Biochemist: The target is an ester cyclase from Mycolicibacterium fortuitum, with this sequence: MPPKVVDWMSSFMRAFPDMQHRPFQILADDDQAAFLIEITGNHTGSLALSDGNVLPPTGRALKLTISEFWKFTEGKVSEYRVIYDRIEFLAQIGIDAVPAAQ
The starting binder is an antibody Fv, heavy chain then light chain: VH: EVQLVESGGGLVQPGGSLRLSCAASGFSLSNGLVHWVRQAPGKGLEWVAAIITDNGTTYYADSVKGRFTISADTSKNTAYLQMNSLRAEDTAVYYCSRYLVQLMSTVWGQGTLVTVSS VL: DIQMTQSPSSLSASVGDRVTITCRASQDIYGALAWYQQKPGKAPKLLIYSASRLQSGVPSRFSGSRSGTDFTLTISSLQPEDFATYYCQQDENPPYTFGQGTKVEIK

The two are predicted to dock like this:
């Protein structure tokens, strides 16, 4: 895993220290896998936002579906991709991420 | 106007019990983290307990674990601190507080005094 | 649990002085630190959140900074209304501990 991915994941897990990952759909072959995962957790740590702000604990619950794609080359992870709805994530923690269209 | 108001403080004997209330107005206590913080006379602030109002997950300072119970009733927009087996060192002003994202600030009540004395 | 060591416990200063108060965390809390002002008989008032972000309505003479696990509240030019006790609080992990406070007295 690239160091930036590890750093980002660590920051997220600090904001949601009780975070749980529940895969509920898995497709795999010899060298790749795809997952749908339910992420749950409580916002009880500080959350770093993209604007540099650090959001104090709000106590809001997270329940988010993410997708992950893994590819293996010679038994090691060679690609890792995650896709999730950032607007839904921010809304669940109480932040309006997108202004209304005019 | 957003507001938190504590009530239920008073004089109680050591070993006694008391229930504090924290009533919210101008915002809902749901989807939040409510704290109790106390301050003994002439002393600093001490964090006591917190509750996640939607799922009931609780956290306590070691000094009150097993004696105090925090709870919330979102239908009454009120949080509670049940204090049992009270000791003289529990004498303090008790505040409730909550961070509100829409204000980007903490809201605090005025405090309620608990005096534990024979 | 994360301990917050605040210093000094008290200080005296004149109007116009630069005042510096420090807090040290016992482990990394990143930027998860708030500074509160409390006047006698009143609830604490948030001054600084996220270590360095000035709360709305707080005078610009207040500022916060971080170096690793060391945090500083600075009042650039002390005013008579700044007579108060100041507390830091970490909000990285419960229990959300406070420093012991710094009483600022105006000479």
Where does it sit, and how far can we trust what you say about it?

Structural biologist: The target's site is mostly loop and strand: Thr44 to Ser46, Asp51 to Leu55, and Pro56 to Arg60, with Asn42 beside them and Arg14, Gly94 and Ile95 at the edges. The heavy chain covers Asn42, Thr44 and the stretch from Leu55 to Arg60. The light chain covers Arg14, Asn53, Val54, Thr44 and the two prolines. Structures and binding effects here are all computed predictions, not measurements. Residues are numbered sequentially along each chain.

Biochemist: Start with a pair in the heavy chain: Gly32→Tyr in CDR-H1 and Ile52→Val in CDR-H2. How does that design do?

Structural biologist: It is inferior by the score, so the starting design stays the best so far. Heavy Val52 still packs against the target's Asn42 and Gly59, as Ile52 did. Heavy Tyr32 adds only glancing contact near Thr58, Gly59 and Arg60, and heavy Met104 gains contact with Leu55. Valine is smaller than isoleucine and may fill the spot less well, but the pair doesn't show which mutation costs more.

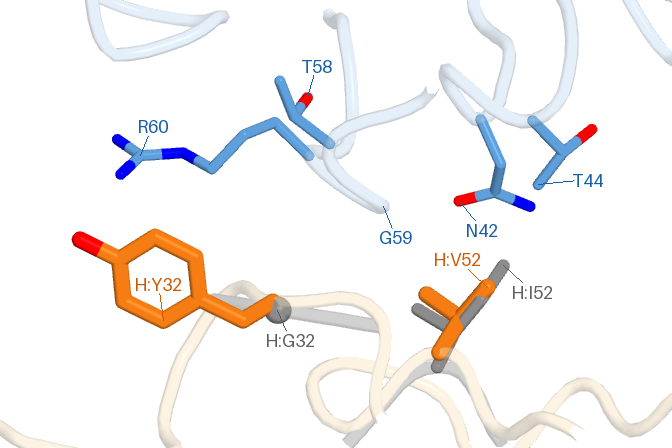
Heavy Ile52→Val and Gly32→Tyr, with the old side chains in gray, the new ones in orange, and target residues Asn42, Thr44, Thr58, Gly59 and Arg60 in blue. Each close-up shows one of several predicted models, with close polar atoms joined by dashes; only those that persist from model to model count as bonds in the text.

Biochemist: Next, heavy Asn31→Arg in CDR-H1 with heavy Tyr99→Trp in CDR-H3?

Structural biologist: Predicted binding is essentially unchanged, and the pair is not carried forward. Heavy Arg31 still packs on the target's Arg60 and adds a hydrogen bond from its own backbone, but it also brings two positive charges close together. Heavy Tyr99 touches Leu55, Pro56 and Thr58; Trp99 keeps only Pro56. Around them, heavy Leu33 loses Pro57 while light Tyr49 gains Pro56. These gains and losses may roughly cancel.

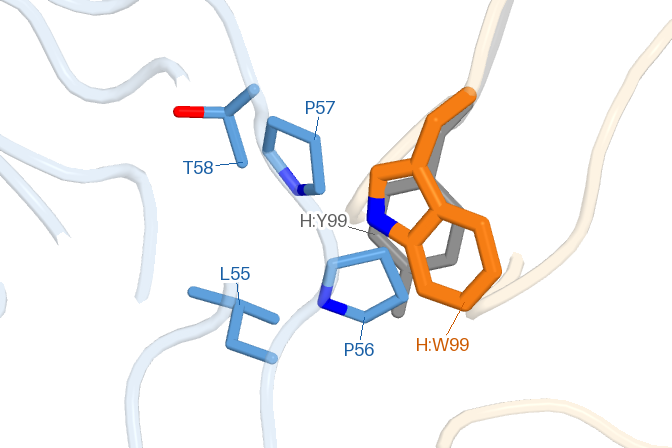
Heavy Tyr99→Trp beside target residues Leu55, Pro56, Pro57 and Thr58.

Biochemist: Now two light-chain mutations, Tyr30→Asp in CDR-L1 and Glu92→Tyr in CDR-L3?

Structural biologist: Tolerated, by the prediction: the score hardly moves, and the best design so far stays as it is. Light Tyr30 packs on the target's Arg14, and light Glu92 forms a salt bridge with it. Asp30 gives up that contact and only grazes Ala48 and Val54. Tyr92 loses the salt bridge, yet packs on Arg14, hydrogen-bonds to it, and pairs backbone to backbone with Ser46. Those new contacts probably make up for the lost charge pairing.

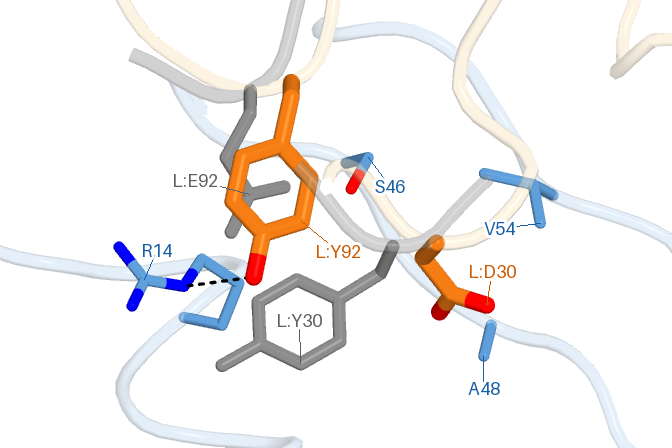
Light Glu92→Tyr and Tyr30→Asp near target residues Arg14, Ser46, Ala48 and Val54.

Biochemist: What about a single mutation in CDR-L1, light Gly31→Val?

Structural biologist: This one is also predicted to be tolerated, with no real change, so it isn't kept. Light Gly31 merely brushes the target's Val54, whereas Val31 packs on it, greasy against greasy. Elsewhere, light Asp28 gains a salt bridge with Arg14 and heavy Met104 reaches Leu55, while heavy Leu33 loses Pro57. On contacts alone one might expect a gain, and they don't explain why none appears.

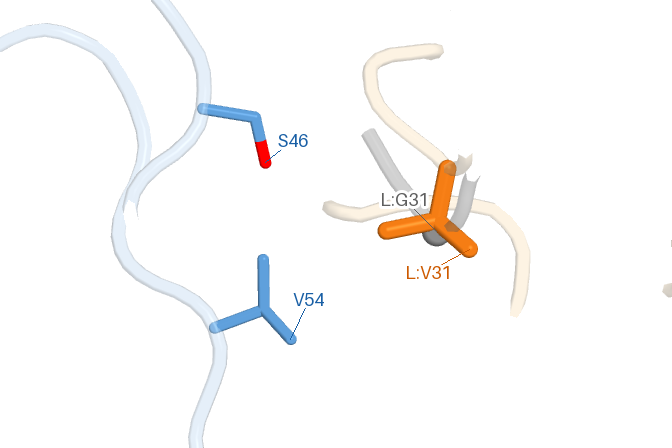
Light Gly31→Val with target residues Ser46 and Val54.

Biochemist: Then heavy Val101→Leu in CDR-H3, together with light Tyr96→Leu in CDR-L3?

Structural biologist: Predicted binding is reduced, and the design is dropped. Heavy Val101 packs on the target's Thr58; Leu101 leaves it for Leu55, Gly94 and Ile95. Light Tyr96 hydrogen-bonds through its side chain to the backbone of Thr44 and packs on Pro57. Leu96 cannot make that hydrogen bond and scarcely meets Pro57. The loss at 96 is a likely contributor, though the two mutations aren't separated.

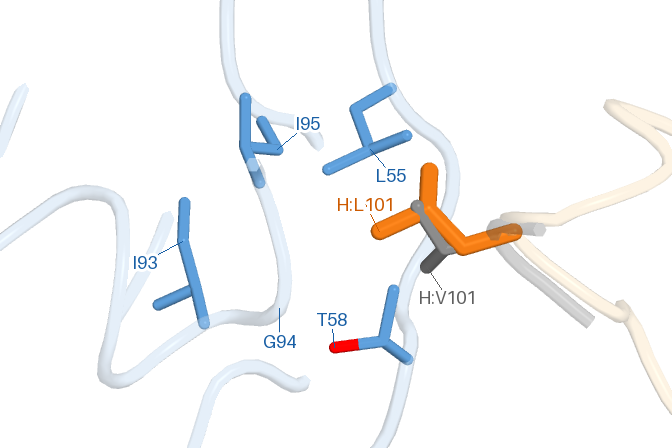
Heavy Val101→Leu among target residues Leu55, Thr58, Ile93, Gly94 and Ile95.

Biochemist: Light Asp91→Tyr, alone, in CDR-L3?

Structural biologist: It is superior by the score and becomes the best design so far. Light Asp91 touches only the target's Pro56 and Pro57. Tyr91 keeps both, extends to Ser46, Val54 and Leu55, and hydrogen-bonds to the backbone of Val54. A large aromatic ring probably suits this proline-rich, greasy patch better than a small charged group. The gain comes even though heavy Asn31 no longer packs on Arg60 and heavy Arg98 now sits near that like charge.

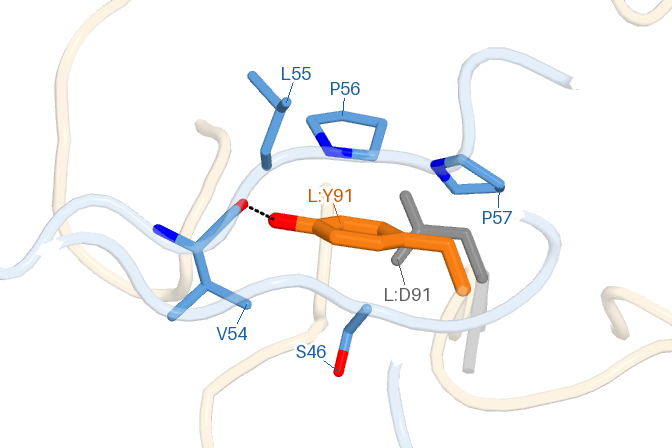
Light Asp91→Tyr against target residues Ser46, Val54, Leu55, Pro56 and Pro57.

Biochemist: With Tyr91 in place, does the same position accept light Tyr91→Met?

Structural biologist: No, it is predicted to be severely damaging, so Tyr91 stays. Of all the target contacts Tyr91 makes, Met91 keeps only the packing on Pro57. Heavy Ile52 also loses Thr44, and heavy Val101 loses Ile95. Methionine is greasy but not aromatic, and it lacks the hydroxyl, so greasiness alone seems not to be enough here.

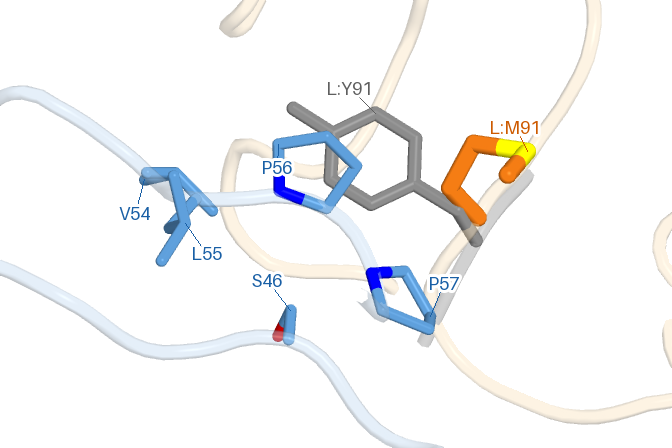
Light Tyr91→Met beside target residues Ser46, Val54, Leu55, Pro56 and Pro57.

Biochemist: Back to CDR-H3: heavy Tyr99→Leu?

Structural biologist: By the score this is inferior, and the best design so far is unchanged. Heavy Tyr99 packs on the target's Leu55, Pro56 and Thr58, but Leu99 holds only Pro56. Light Tyr91 also loses Leu55, and heavy Val101 loses Ile95; renewed packing of heavy Asn31 on Arg60 doesn't compensate. The smaller, non-aromatic side chain probably covers too little of this surface.

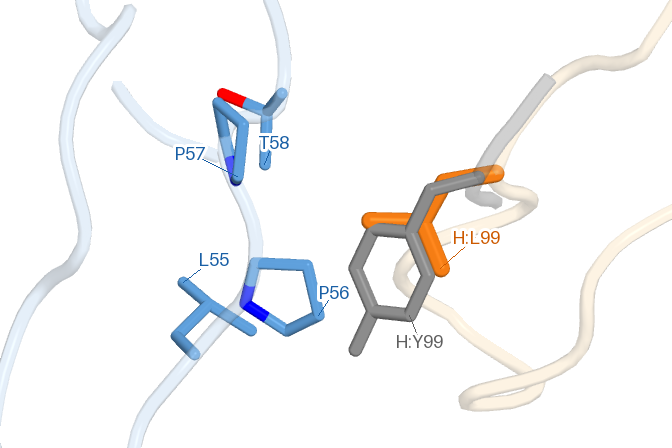
Heavy Tyr99→Leu near target residues Leu55, Pro56, Pro57 and Thr58.

Biochemist: And heavy Tyr99→Gly, which removes the side chain altogether?

Structural biologist: That is predicted to be damaging, and it is not carried forward. Heavy Gly99 has no lasting contact with the target. Heavy Met104 picks up Pro56, but heavy Val101 loses Leu55 and heavy Ile52 loses Thr44. Heavy Arg98 does move away from the like charge of Arg60, without rescuing the design. The simplest reading is that the missing bulk leaves a gap.

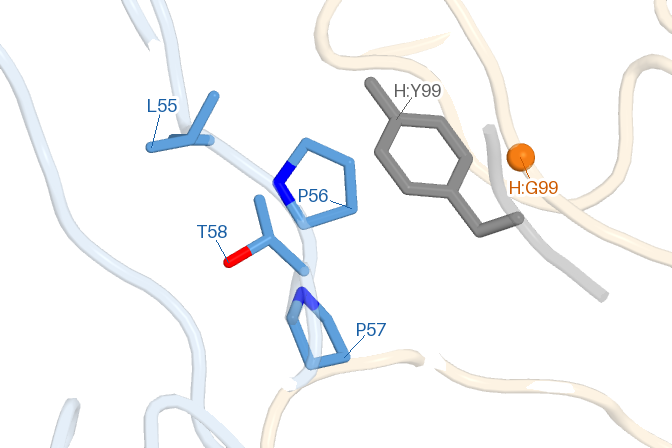
Heavy Tyr99→Gly with target residues Leu55, Pro56, Pro57 and Thr58.

Biochemist: Next, heavy Tyr59→Arg in CDR-H2 with light Tyr91→Asp, which restores the starting residue at 91?

Structural biologist: Predicted binding falls, so both tyrosines remain. Heavy Tyr59 packs on the target's Thr44; Arg59 makes no steady contact. Light Asp91 shrinks back to Pro56 and Pro57, losing Ser46, Val54 and Leu55. Because Asp91→Tyr helps on its own, undoing it probably accounts for at least part of the loss. What Arg59 adds to that can't be told.

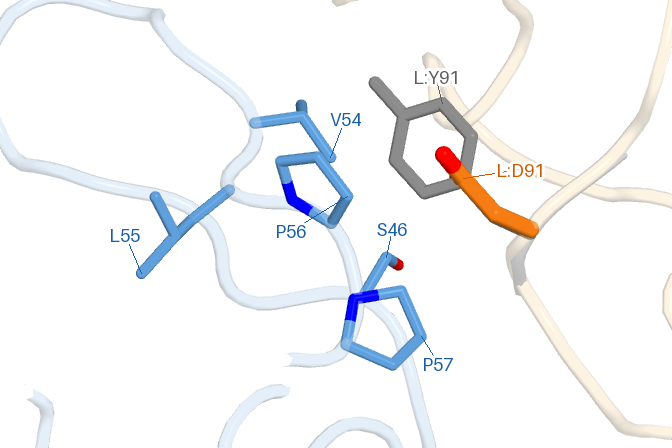
Light Tyr91→Asp at target residues Ser46, Val54, Leu55, Pro56 and Pro57.

Biochemist: Heavy Ile52→His, a single mutation in CDR-H2?

Structural biologist: The score drops sharply: this is far inferior, and Ile52 is kept. Yet heavy His52 still packs on the target's Asn42 and Gly59, and its side chain gains hydrogen bonds to Asn42 and to the backbone of Gly59. What goes is packing on Thr44, along with the contacts of heavy Tyr99 and Val101 with Leu55. A polar ring may fit this spot less well than a greasy side chain, but the contacts don't fully explain so large a loss.

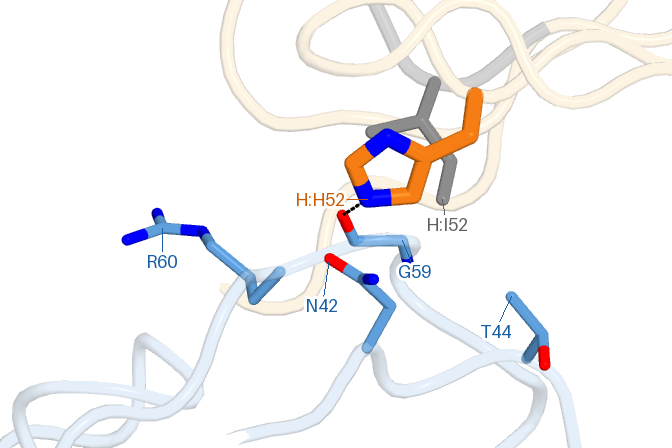
Heavy Ile52→His beside target residues Asn42, Thr44, Gly59 and Arg60.

Biochemist: Light Ala32→Glu, in CDR-L1?

Structural biologist: Strongly damaging, according to the prediction, and the mutation is discarded. Light Ala32 lies close to the target's Ser46 and Val54 with only slight contact. With Glu32, the model no longer places the antibody on the target with any confidence, so there are no new contacts to interpret. A bulkier, charged side chain beside Val54 is a plausible cause.

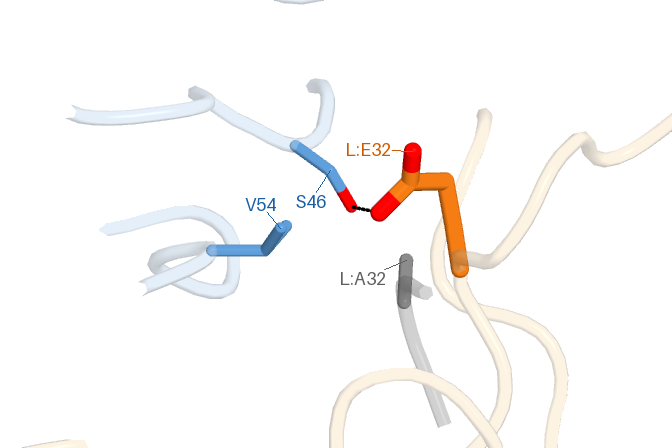
Light Ala32→Glu near target residues Ser46 and Val54.

Biochemist: Now heavy Leu103→Ser in CDR-H3 paired with light Pro94→Val in CDR-L3?

Structural biologist: This design is superior by the score, and both mutations are carried forward. The contacts don't say why. Heavy residue 103 has no steady target contact as either leucine or serine. Light Pro94 just grazes the target's Thr44, and Val94 doesn't hold even that. Heavy Asn31 regains its packing on Arg60, while heavy Ile52 loses Thr44. Neither mutation can be credited separately.

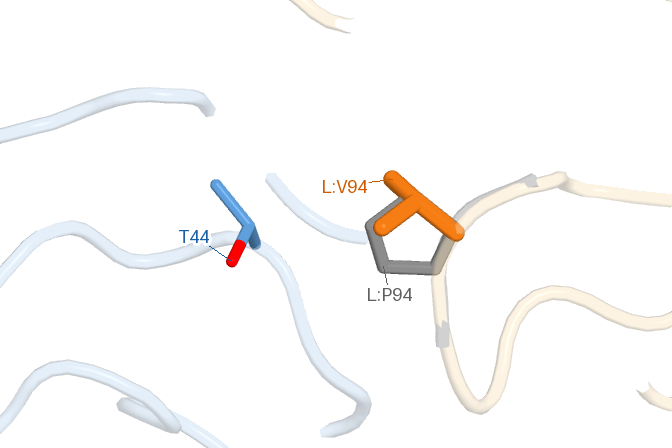
Light Pro94→Val with target residue Thr44.

Biochemist: On that new background, light Arg53→Leu in CDR-L2 and light Tyr96→Ser in CDR-L3?

Structural biologist: Predicted binding is reduced, and the pair is left out. Light Arg53 packs on the target's Asn53 and its side chain hydrogen-bonds to the backbone of Asp51; Leu53 keeps only the packing. Light Ser96 loses everything Tyr96 provides: the hydrogen bond to the backbone of Thr44 and the packing on Pro57. Serine is probably too small to replace tyrosine there, but the share of each mutation is unknown.

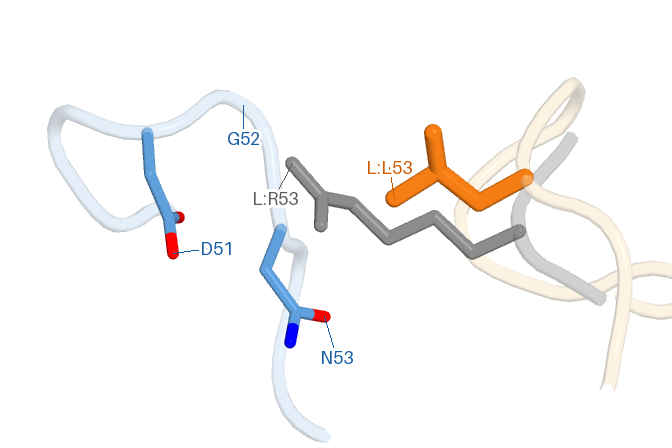
Light Arg53→Leu beside target residues Asp51, Gly52 and Asn53.

Biochemist: Heavy Asn31→Gln in CDR-H1, with light Arg53→Ser?

Structural biologist: Together they are tolerated, with the score about level, so the best design so far stands. Heavy Gln31 keeps both the packing on the target's Arg60 and the hydrogen bond from its own backbone, as might be expected of such a similar polar side chain. Light Ser53 swaps Arg53's contacts for a hydrogen bond to Asn53, although light Ser50 loses its own bond to that residue.

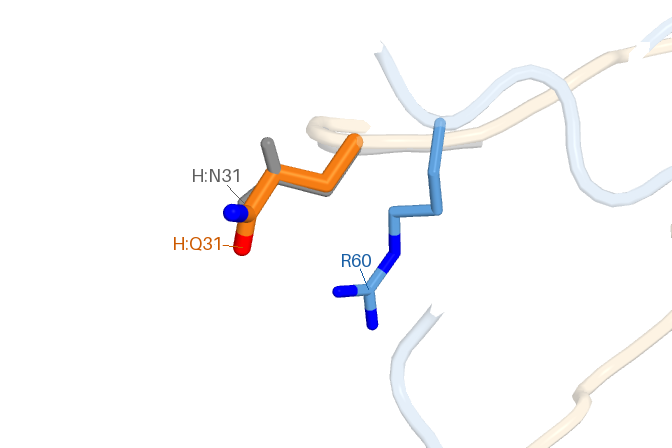
Heavy Asn31→Gln against target residue Arg60.

Biochemist: Heavy Asn55→Gly in CDR-H2, along with light Tyr96→Gln?

Structural biologist: Inferior by the score, so neither is kept. Heavy Asn55 hydrogen-bonds to the target's Asn42, and Gly55, with no side chain, makes no steady contact. Light Gln96 loses the hydrogen bond to the backbone of Thr44 and barely reaches Pro57. A new backbone pairing between light Glu92 and Ser46 doesn't offset this. Both losses could matter, and the design doesn't divide them.

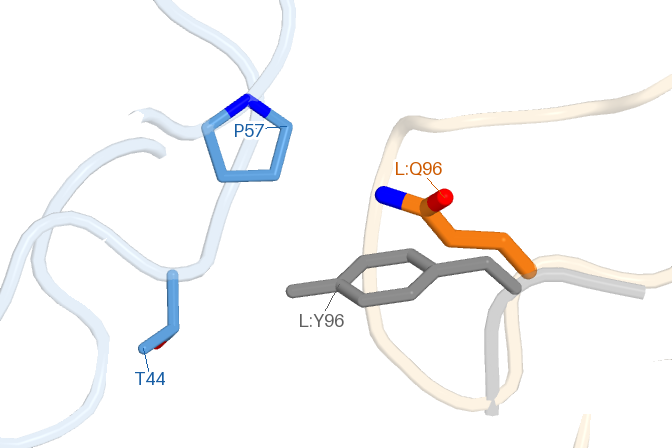
Light Tyr96→Gln at target residues Thr44 and Pro57.

Biochemist: And light Tyr91→His?

Structural biologist: Predicted binding is practically unchanged, and Tyr91 is retained. Light His91 still packs on the target's Pro56 and Pro57. It gives up Val54 and Leu55 but hydrogen-bonds to Ser46 through both its side chain and its backbone, while light Glu92 loses its own bond to Ser46. Histidine is also an aromatic ring that can hydrogen-bond, which may be why it substitutes well.

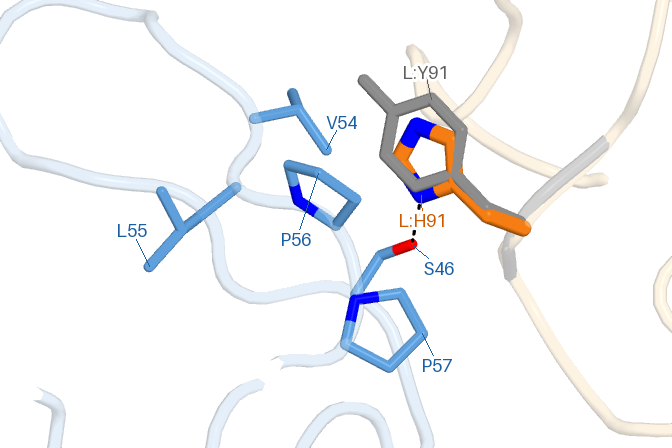
Light Tyr91→His with target residues Ser46, Val54, Leu55, Pro56 and Pro57.

Biochemist: So which design finishes as the best overall?

Structural biologist: The one carrying light Asp91→Tyr, heavy Leu103→Ser and light Pro94→Val. It is superior to the starting design by the score, and its interface is predicted with confidence. Whether it truly binds is unknown.
Final binder, heavy chain then light chain: VH: EVQLVESGGGLVQPGGSLRLSCAASGFSLSNGLVHWVRQAPGKGLEWVAAIITDNGTTYYADSVKGRFTISADTSKNTAYLQMNSLRAEDTAVYYCSRYLVQSMSTVWGQGTLVTVSS VL: DIQMTQSPSSLSASVGDRVTITCRASQDIYGALAWYQQKPGKAPKLLIYSASRLQSGVPSRFSGSRSGTDFTLTISSLQPEDFATYYCQQYENVPYTFGQGTKVEIK

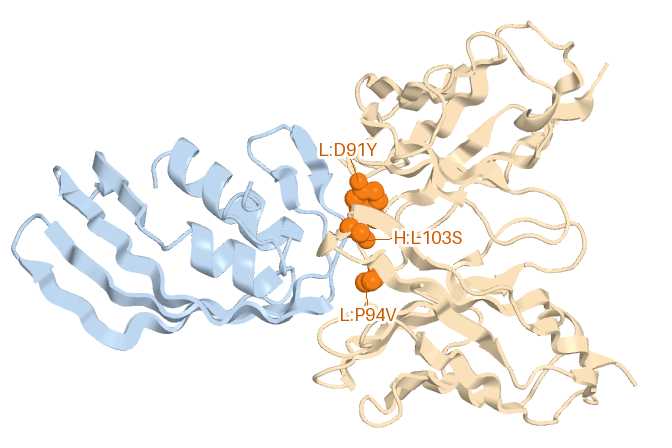
The whole final complex, with the target in pale blue, the binder in pale orange, and the side chains that differ from the start as orange spheres.

Biochemist: What, then, does this target want from a binder?

Structural biologist: The predictions favor aromatic side chains over the target's Leu55 to Thr58 stretch. At light 91, tyrosine or histidine serves well, aspartate is poorer and methionine much poorer. At heavy 99, tyrosine is favored over leucine or glycine, and tryptophan is tolerated alongside Asn31→Arg.

Keep heavy 52 greasy: histidine is strongly disfavored there despite its extra hydrogen bonds. Valine also came out behind isoleucine, though only in a pair. Keep light 32 small and uncharged, since glutamate appears to cost the whole pose.

Light Tyr96 looks worth keeping for its reach to Thr44 and Pro57. Leucine, serine and glutamine all accompany losses there, but always with a second mutation. The evidence for heavy Asn55, facing Asn42, and heavy Tyr59, facing Thr44, is similarly mixed.

Biochemist: And where is there freedom?

Structural biologist: At the edges. Heavy 31, beside Arg60, accepts arginine or glutamine in the pairs tried, and light 31 accepts valine. Near Arg14, light Tyr30 and Glu92 can change together if the new residue at 92 still engages that arginine. Light Arg53 can become serine in a pair, while leucine there remains unresolved. Finally, heavy Ser103 and light Val94 are a reminder that a predicted gain can come without any new contact of their own, so keep them as a pair until each is tested alone.